Target, Phi92_gp217: MQNIDLTWIEAKEAMLKGKRVKHKYFCEGEWFEMRNRSLVDEKGNDMGQWFKNEIWQGTGWSIVEEQPSPSALFSPIMYRVIGALVVDHGIAVEKECWEEVSFFNLASYAKSHMHLFEEGDEFVLRMRYGKEFRLPLDNDVDTVVKWLAEHYAYDAICGRSFGNERWDMICEKYDFEPEYGVL

Starting minibinder: MVRLRIFNKDDDPLLNFVVSEEEARILASYLAEQIKALNESTPVEKDGTREYYSPDGNFRIEIVDLEFEQ

Predicted complex (target, then binder):
């Protein structure tokens, strides 16, 4: 079956099914995919205004045969941590980017600046202004949850913290006293 | 790709993930036993939405096919 010379309509249909597409005029390694109803390129840029309905854009598409990133699935420990946060602690989590878990504050209906993902053999917690903290994946659930609570306490912003009461209960469980309220 | 959402008894949205069907199954297997039972429940299915309840009744799970979202 041939996966070249697709129309833009056919390319969009392929992207909605989880495929990546490229145009014959793209450079090597350039492609589009659909993430959370947004058209994005290989670098994560929003390409929603890229389509200008020009004739050359309407044809010449093909399906990229490469697999999605290996990070399409998290390591087992990440899912166990998510389970503990959601089921045991009532912490609200979102994943709009296919590689990152974001925390959501139920009281303020705002996303926090905490973004959790994996890179190599480590958890990476990205905070405000690009600050990153790392913890090896080779840890138990309680260690990871405590680590998240510690960084929550150091980076809490008034009105932007996620689930203050629930994170406070986690901190209490691990005998950790958050000081974020004094900032 | 599907949207997996999990709500508690008060309808608080505790989880909102865009995932593949395979990842949704894996996620269910690692969450508490209450959520694992969604593969054993009879879903209420309407307009590309599957709805499940945990066996203890503490969580409601929605799986929405993204082709029907919007």
């Amino acid at each position: 079956m041939q996966n070249i010379d697709l129309t833009w309509i056919e390319a969009k249909e392929a992207m909605l099914k989880g495929k990546r597409v490229k145009h014959k005029y793209f450079c090597e390694g350039e492609w589009f995919e659909m993430r959370n109803r947004s058209l994005v390129d290989e670098k994560g840029n929003d390409m929603g205004q890229w389509f200008k309905n020009e004739i050359w854009q309407g044809t010449g598409w093909s399906i990229v045969e490469e697999q999605p990133s290996p990070s399409a699935l998290f390591s087992p420990i990440m899912y166990r941590v998510i389970g503990a946060l959601v089921v045991d602690h009532g912490i609200a989590v979102e994943k709009e980017c296919w590689e990152e878990v974001s925390f959501f504050n139920l009281a303020s209906y705002a996303k926090s600046h905490m973004h959790l993902f994996e890179e190599g053999d480590e958890f990476v917690l990205r905070m405000r202004y690009g600050k990153e903290f790392r913890l090896p994946l080779d840890n138990d659930v309680d260690t990871v949850v405590k680590w998240l609570a510690e960084h929550y306490a150091y980076d809490a912003i008034c009105g932007r913290s996620f689930g203050n009461e629930r994170w406070d209960m986690i901190c209490e469980k691990y005998d950790f006293e958050p000081e974020y309220g004094v900032l | 790709m599907v949207r997996l959402r999990i709500f508690n008894k008060d309808d608080d949205p505790l989880l909102n993930f865009v995932v593949s069907e395979e990842e949704a199954r894996i996620l269910a297997s690692y969450l508490a036993e209450q959520i694992k039972a969604l593969n054993e429940s009879t879903p209420v299915e309407k307009d590309g939405t599957r709805e499940y309840y945990s066996p203890d009744g503490n969580f409601r799970i929605e799986i929405v096919d993204l082709e029907f979202e919007q």

The binder's second strand pairs with the target's backbone at Val93 and Lys95, while its first helix lies against the target helix bearing Tyr79, Ile82 and Val87. All structures and binding effects here are computed, not measured.

## Trial 1

What happens when the binder has threonine in place of Asp12, valine in place of Ile26 and tyrosine in place of Glu67?

Result: The modelled interface deteriorates. The binder shifts, and its loop position 12 loses a salt bridge to target Arg166, one possible cause. Its Val26 still meets target Leu73 and Tyr79.

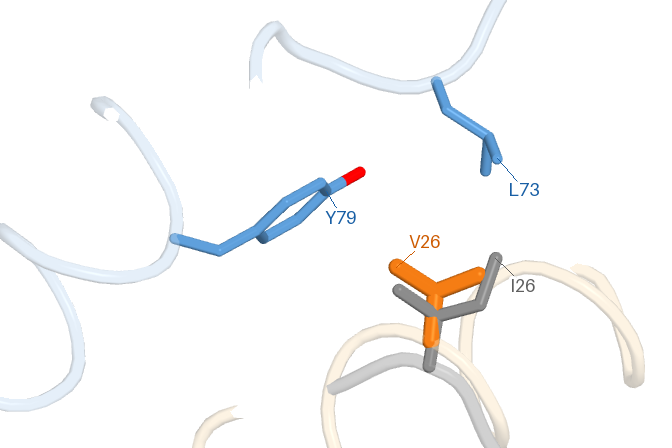
Valine in place of Ile26 near target Leu73 and Tyr79, old binder overlaid on the new pose (old side chain gray, new orange, target blue). In every panel, a dashed line is a polar contact in that particular model; the text counts only contacts that most of the models share.

## Trial 2

How does methionine in place of Leu27 fare, with valine in place of Tyr30 and threonine in place of Pro43?

Result: The combination is expected to help and becomes the running best. Both mutated helix positions keep touching target Tyr79, while binder Glu22 and Ile35 gain contacts with target Leu73 and Val87, respectively. The helix may settle better, though no single mutation can be credited.

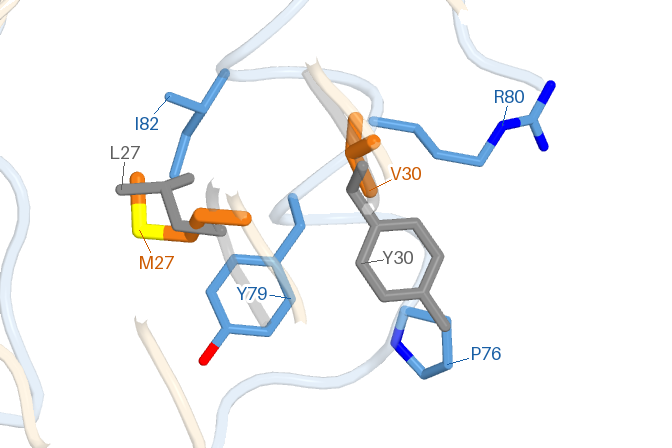
Methionine in place of Leu27 and valine in place of Tyr30, near target Tyr79 and Arg80.

## Trial 3

What about glutamate in place of Pro13, tyrosine in place of Phe59 and aspartate in place of Phe68?

Result: These loop mutations are expected to hurt. The binder shifts, its position 13 trading contact with target Leu106 for a salt bridge to Arg37. Even an added hydrogen bond from binder Tyr59 to target Val87 apparently cannot compensate.

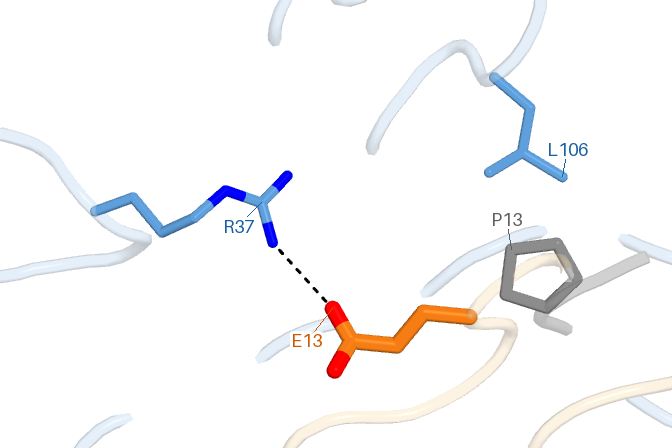
Glutamate in place of Pro13, with target Arg37 and Leu106.

## Trial 4

What follows from lysine in place of Arg3, aspartate in place of Phe17 and tyrosine in place of Phe59?

Result: The modelled interface deteriorates sharply, leaving no reliable placement. Binder Phe17 lay against target Ile82, Val93 and Val101, where burying a charge is probably costly, though the other mutations may contribute.

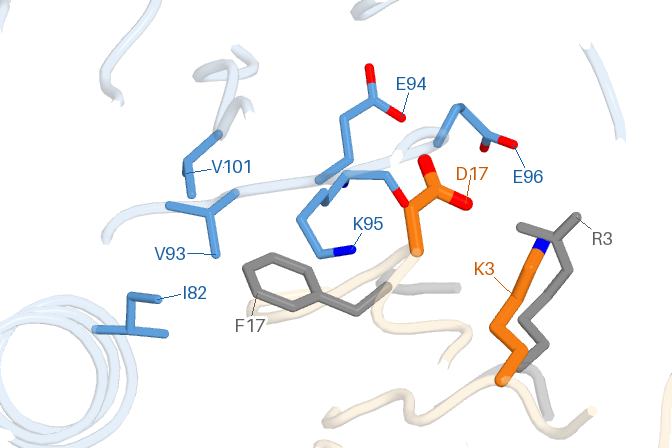
Aspartate in place of Phe17 and lysine in place of Arg3, overlaid on the earlier pose near target Ile82, Val93 and Glu96.

## Trial 5

What do histidine in place of Leu15 and alanine in place of Val18 do?

Result: They are expected to hurt greatly. The binder moves, its position 15 loses target Val86, and its backbone hydrogen bonds to target Lys95 disappear. Histidine's polarity and alanine's weaker strand preference may both undermine the pairing.

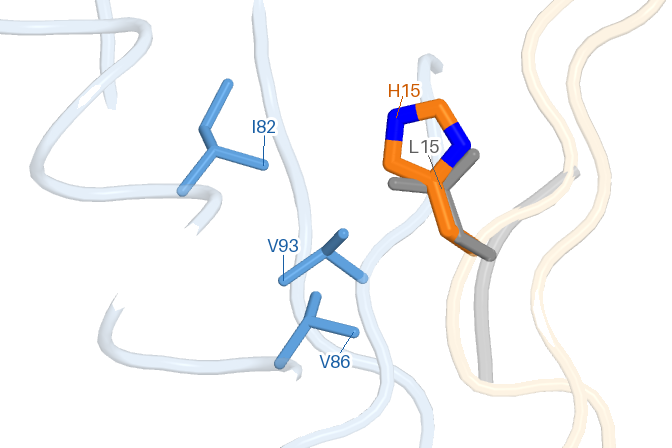
Histidine in place of Leu15 near target Val86 and Val93, old binder overlaid on the new pose.

## Trial 6

How do proline in place of Leu14 and glutamate in place of Ile26 fare?

Result: The modelled interface deteriorates severely, and the binder cannot be placed with confidence. Its Leu14 paired with target Val93, and proline tends to disrupt strands. Glutamate brings charge to a hydrophobic contact with target Leu73 and Tyr79. Either could be responsible.

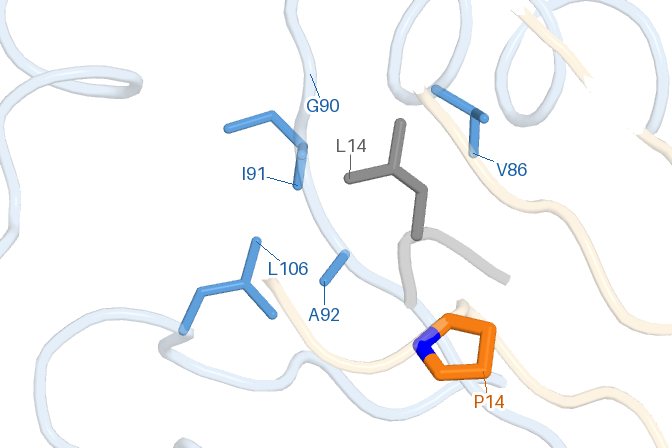
Proline in place of Leu14, overlaid on the earlier pose near target Val86 and Gly90.

## Trial 7

What does leucine in place of Asn16 do?

Result: The prediction is essentially unchanged, so the running best stays. Leucine adds contact with target Phe104 and keeps the backbone bonds to Val93 and Lys95, while binder Val18 loses a hydrogen bond, perhaps offsetting the gain.

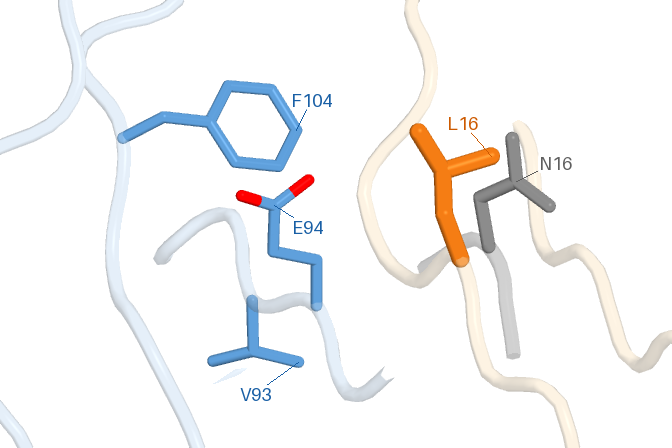
Leucine in place of Asn16, with target Val93 and Phe104.

## Trial 8

What about leucine in place of Ile26 and valine in place of Phe59?

Result: The pair is expected to hurt badly. Binder position 26 loses target Leu73, although Val59 still reaches target Val87. The binder shifts and its Asn16 unpairs, suggesting that shape matters even among hydrophobic residues.

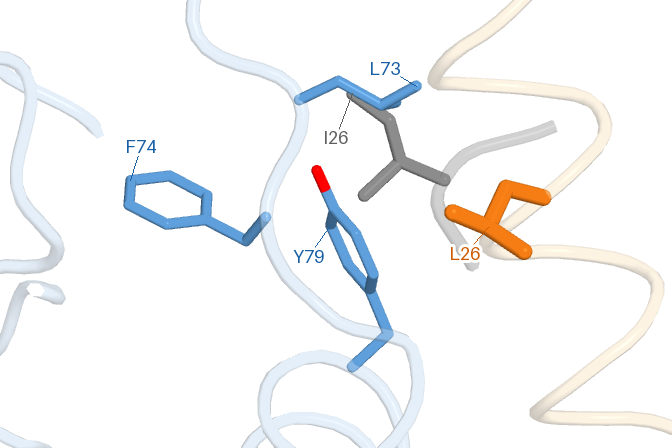
Leucine in place of Ile26, with target Leu73 and Tyr79.

## Trial 9

What comes of tyrosine in place of Val18 and methionine in place of Phe59?

Result: The modelled interface deteriorates. Methionine retains contact with target Val87, but tyrosine meets target Arg35, and binder positions 16 and 18 stop pairing with target Lys95, plausibly the main cost.

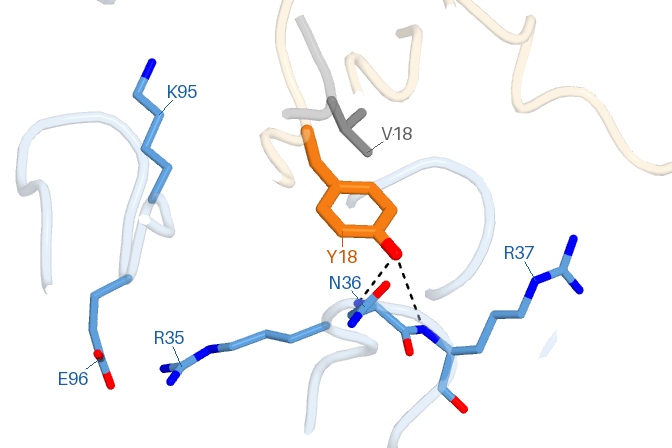
Tyrosine in place of Val18, with target Arg35 and Lys95.

## Trial 10

How does proline in place of Asp47 fare?

Result: The modelled interface improves, giving a new running best. This loop position has no lasting target contact before or after, though binder Val18 now touches target Cys97. Proline may stiffen the loop; the contacts offer no clear explanation.

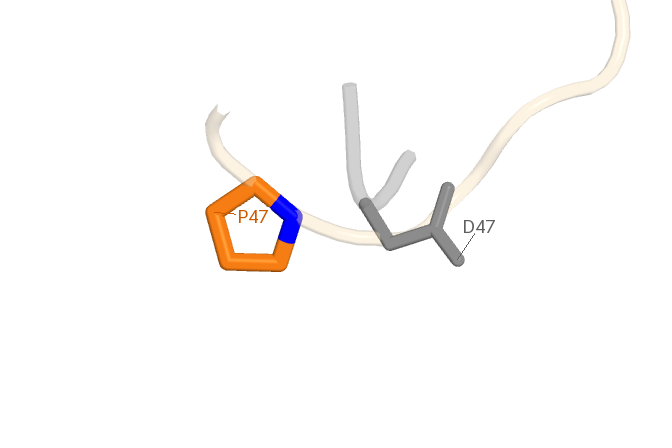
Proline in place of Asp47, with no target residue nearby.

## Trial 11

What happens with arginine in place of Leu31?

Result: It is expected to hurt. This helix position only grazed target Val87 and now forms a salt bridge with target Asp88. However, the binder shifts and its Leu15 and Asn16 lose target Val93, probably outweighing the gain.

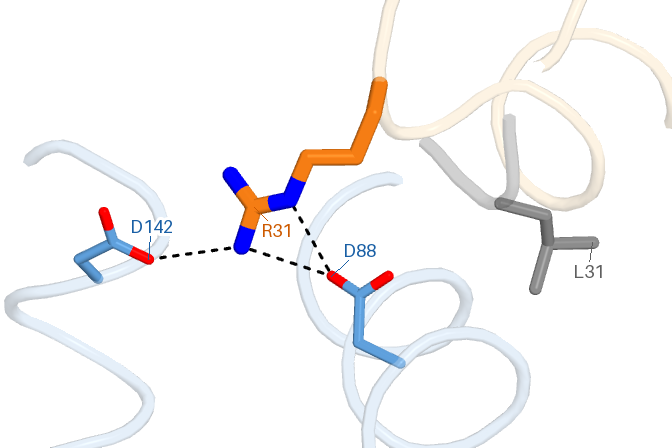
Arginine in place of Leu31 near target Asp88, old binder overlaid on the new pose.

## Trial 12

What about leucine in place of Arg3, phenylalanine in place of Leu66 and isoleucine in place of Gln70?

Result: The modelled interface deteriorates greatly. Binder position 3 loses a marginal contact with target Glu96, phenylalanine brushes target Lys17, and isoleucine meets target Met1. These small changes do not explain the loss.

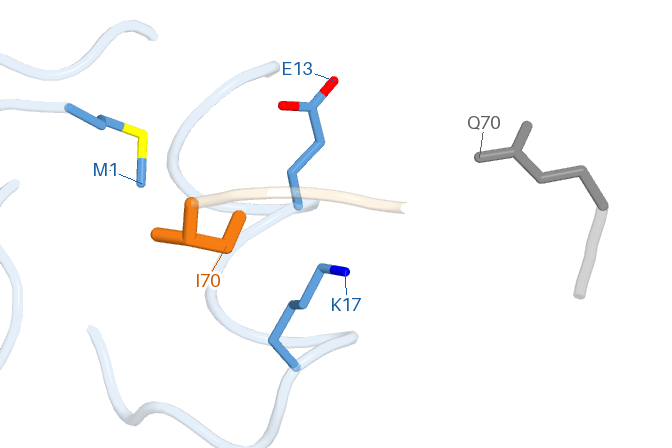
Isoleucine in place of Gln70 near target Met1, old binder overlaid on the new pose.

## Trial 13

What does glutamate in place of Val18 do?

Result: The mutation is expected to hurt. Valine paired with target Lys95 and rested against Glu96 and Cys97; glutamate scarcely reaches that lysine. Weaker strand preference or repulsion from target Glu96 could be why.

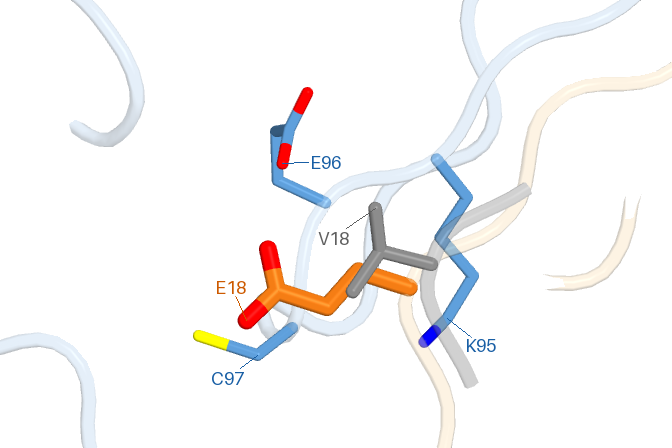
Glutamate in place of Val18, with target Lys95, Glu96 and Cys97.

## Trial 14

What follows from phenylalanine in place of Leu15, lysine in place of Asn16 and methionine in place of Glu23?

Result: The modelled interface deteriorates drastically, with no dependable binding arrangement. Methionine cannot reproduce glutamate's hydrogen bond to target Tyr79 or salt bridge to Lys95, and phenylalanine may crowd target Val86 and Val93. The individual effects remain unresolved.

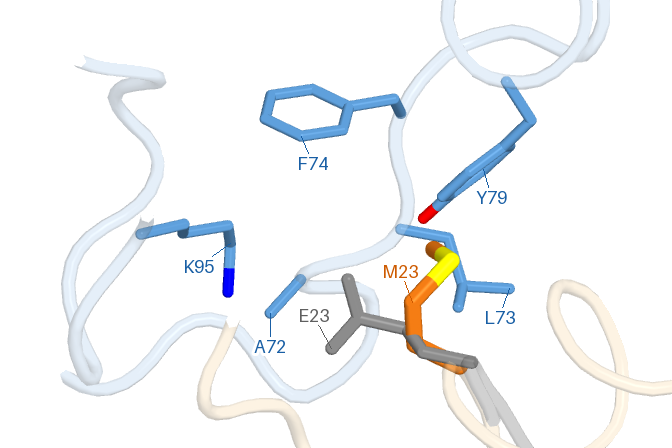
Methionine in place of Glu23, overlaid on the earlier pose near target Tyr79 and Lys95.

## Trial 15

How does arginine in place of Gln34 fare?

Result: Little change is expected, and the running best stands. This helix position keeps target Gly83 and Val87, adding Ala84 and a salt bridge to Asp88. Competition from water may limit that bridge's value.

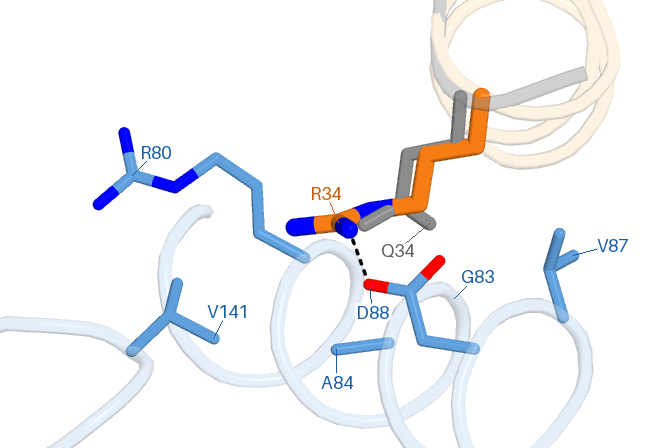
Arginine in place of Gln34, with target Val87 and Asp88.

## Trial 16

What if leucine in place of Ile6 accompanies arginine in place of Gln34?

Result: The modelled interface improves, and both are kept. Arginine again bridges to target Asp88, while leucine, on the first strand, retains target Val86. Binder Val19 gains target Lys95 as some other contacts lapse. Since arginine alone changed little, leucine probably matters, by itself or in combination.

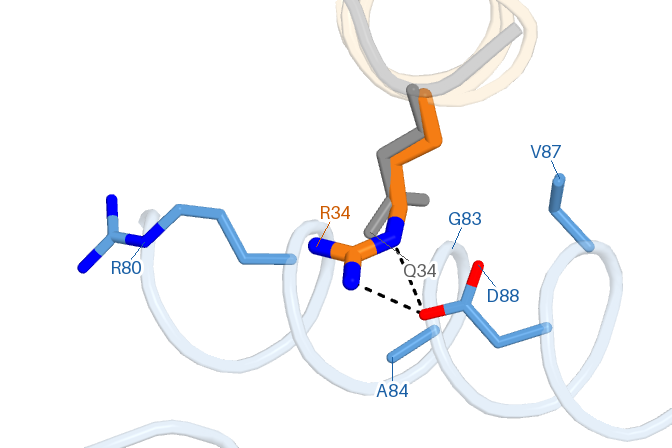
Arginine in place of Gln34, with target Ala84, Val87 and Asp88.

## What the target wants

The overall best design combines trials 2, 10 and 16 and is predicted to be far better than the start: MVRLRLFNKDDDPLLNFVVSEEEARIMASVLAERIKALNESTTVEKPGTREYYSPDGNFRIEIVDLEFEQ

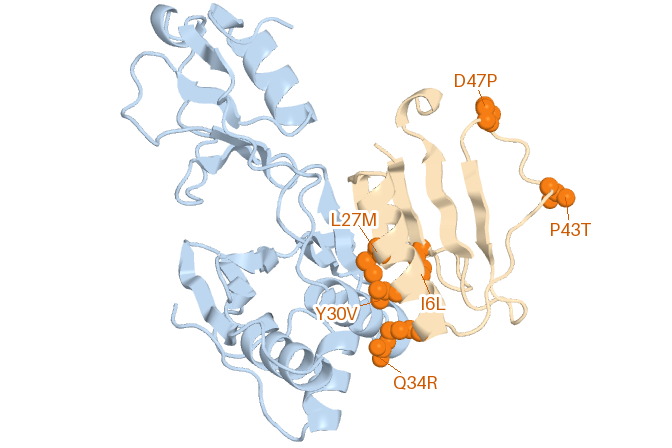
The final complex, target pale blue and binder pale orange, with mutated side chains as orange spheres.

The predictions favor a binder strand, Leu14 to Val18, paired with target Val93 and Lys95. Its hydrophobic Leu14, Leu15 and Phe17 cover target Ile82, Val86 and Val93; position 18 suits valine, while 16 tolerates leucine.

On the binder's helix, they favor acidic Glu23 facing target Tyr79 and Lys95, with nonpolar Ile26, Met27 and Val30 around that tyrosine. Binder Leu6, Ile35 and Phe59 cover target Val86 and Val87, Arg34 reaches target Asp88, and binder Pro47 appears to help indirectly.

They discourage proline or acidic residues in the pairing strand, charge at hydrophobic contacts, and salt bridges gained by displacing the binder, although much of this evidence comes from combined mutations.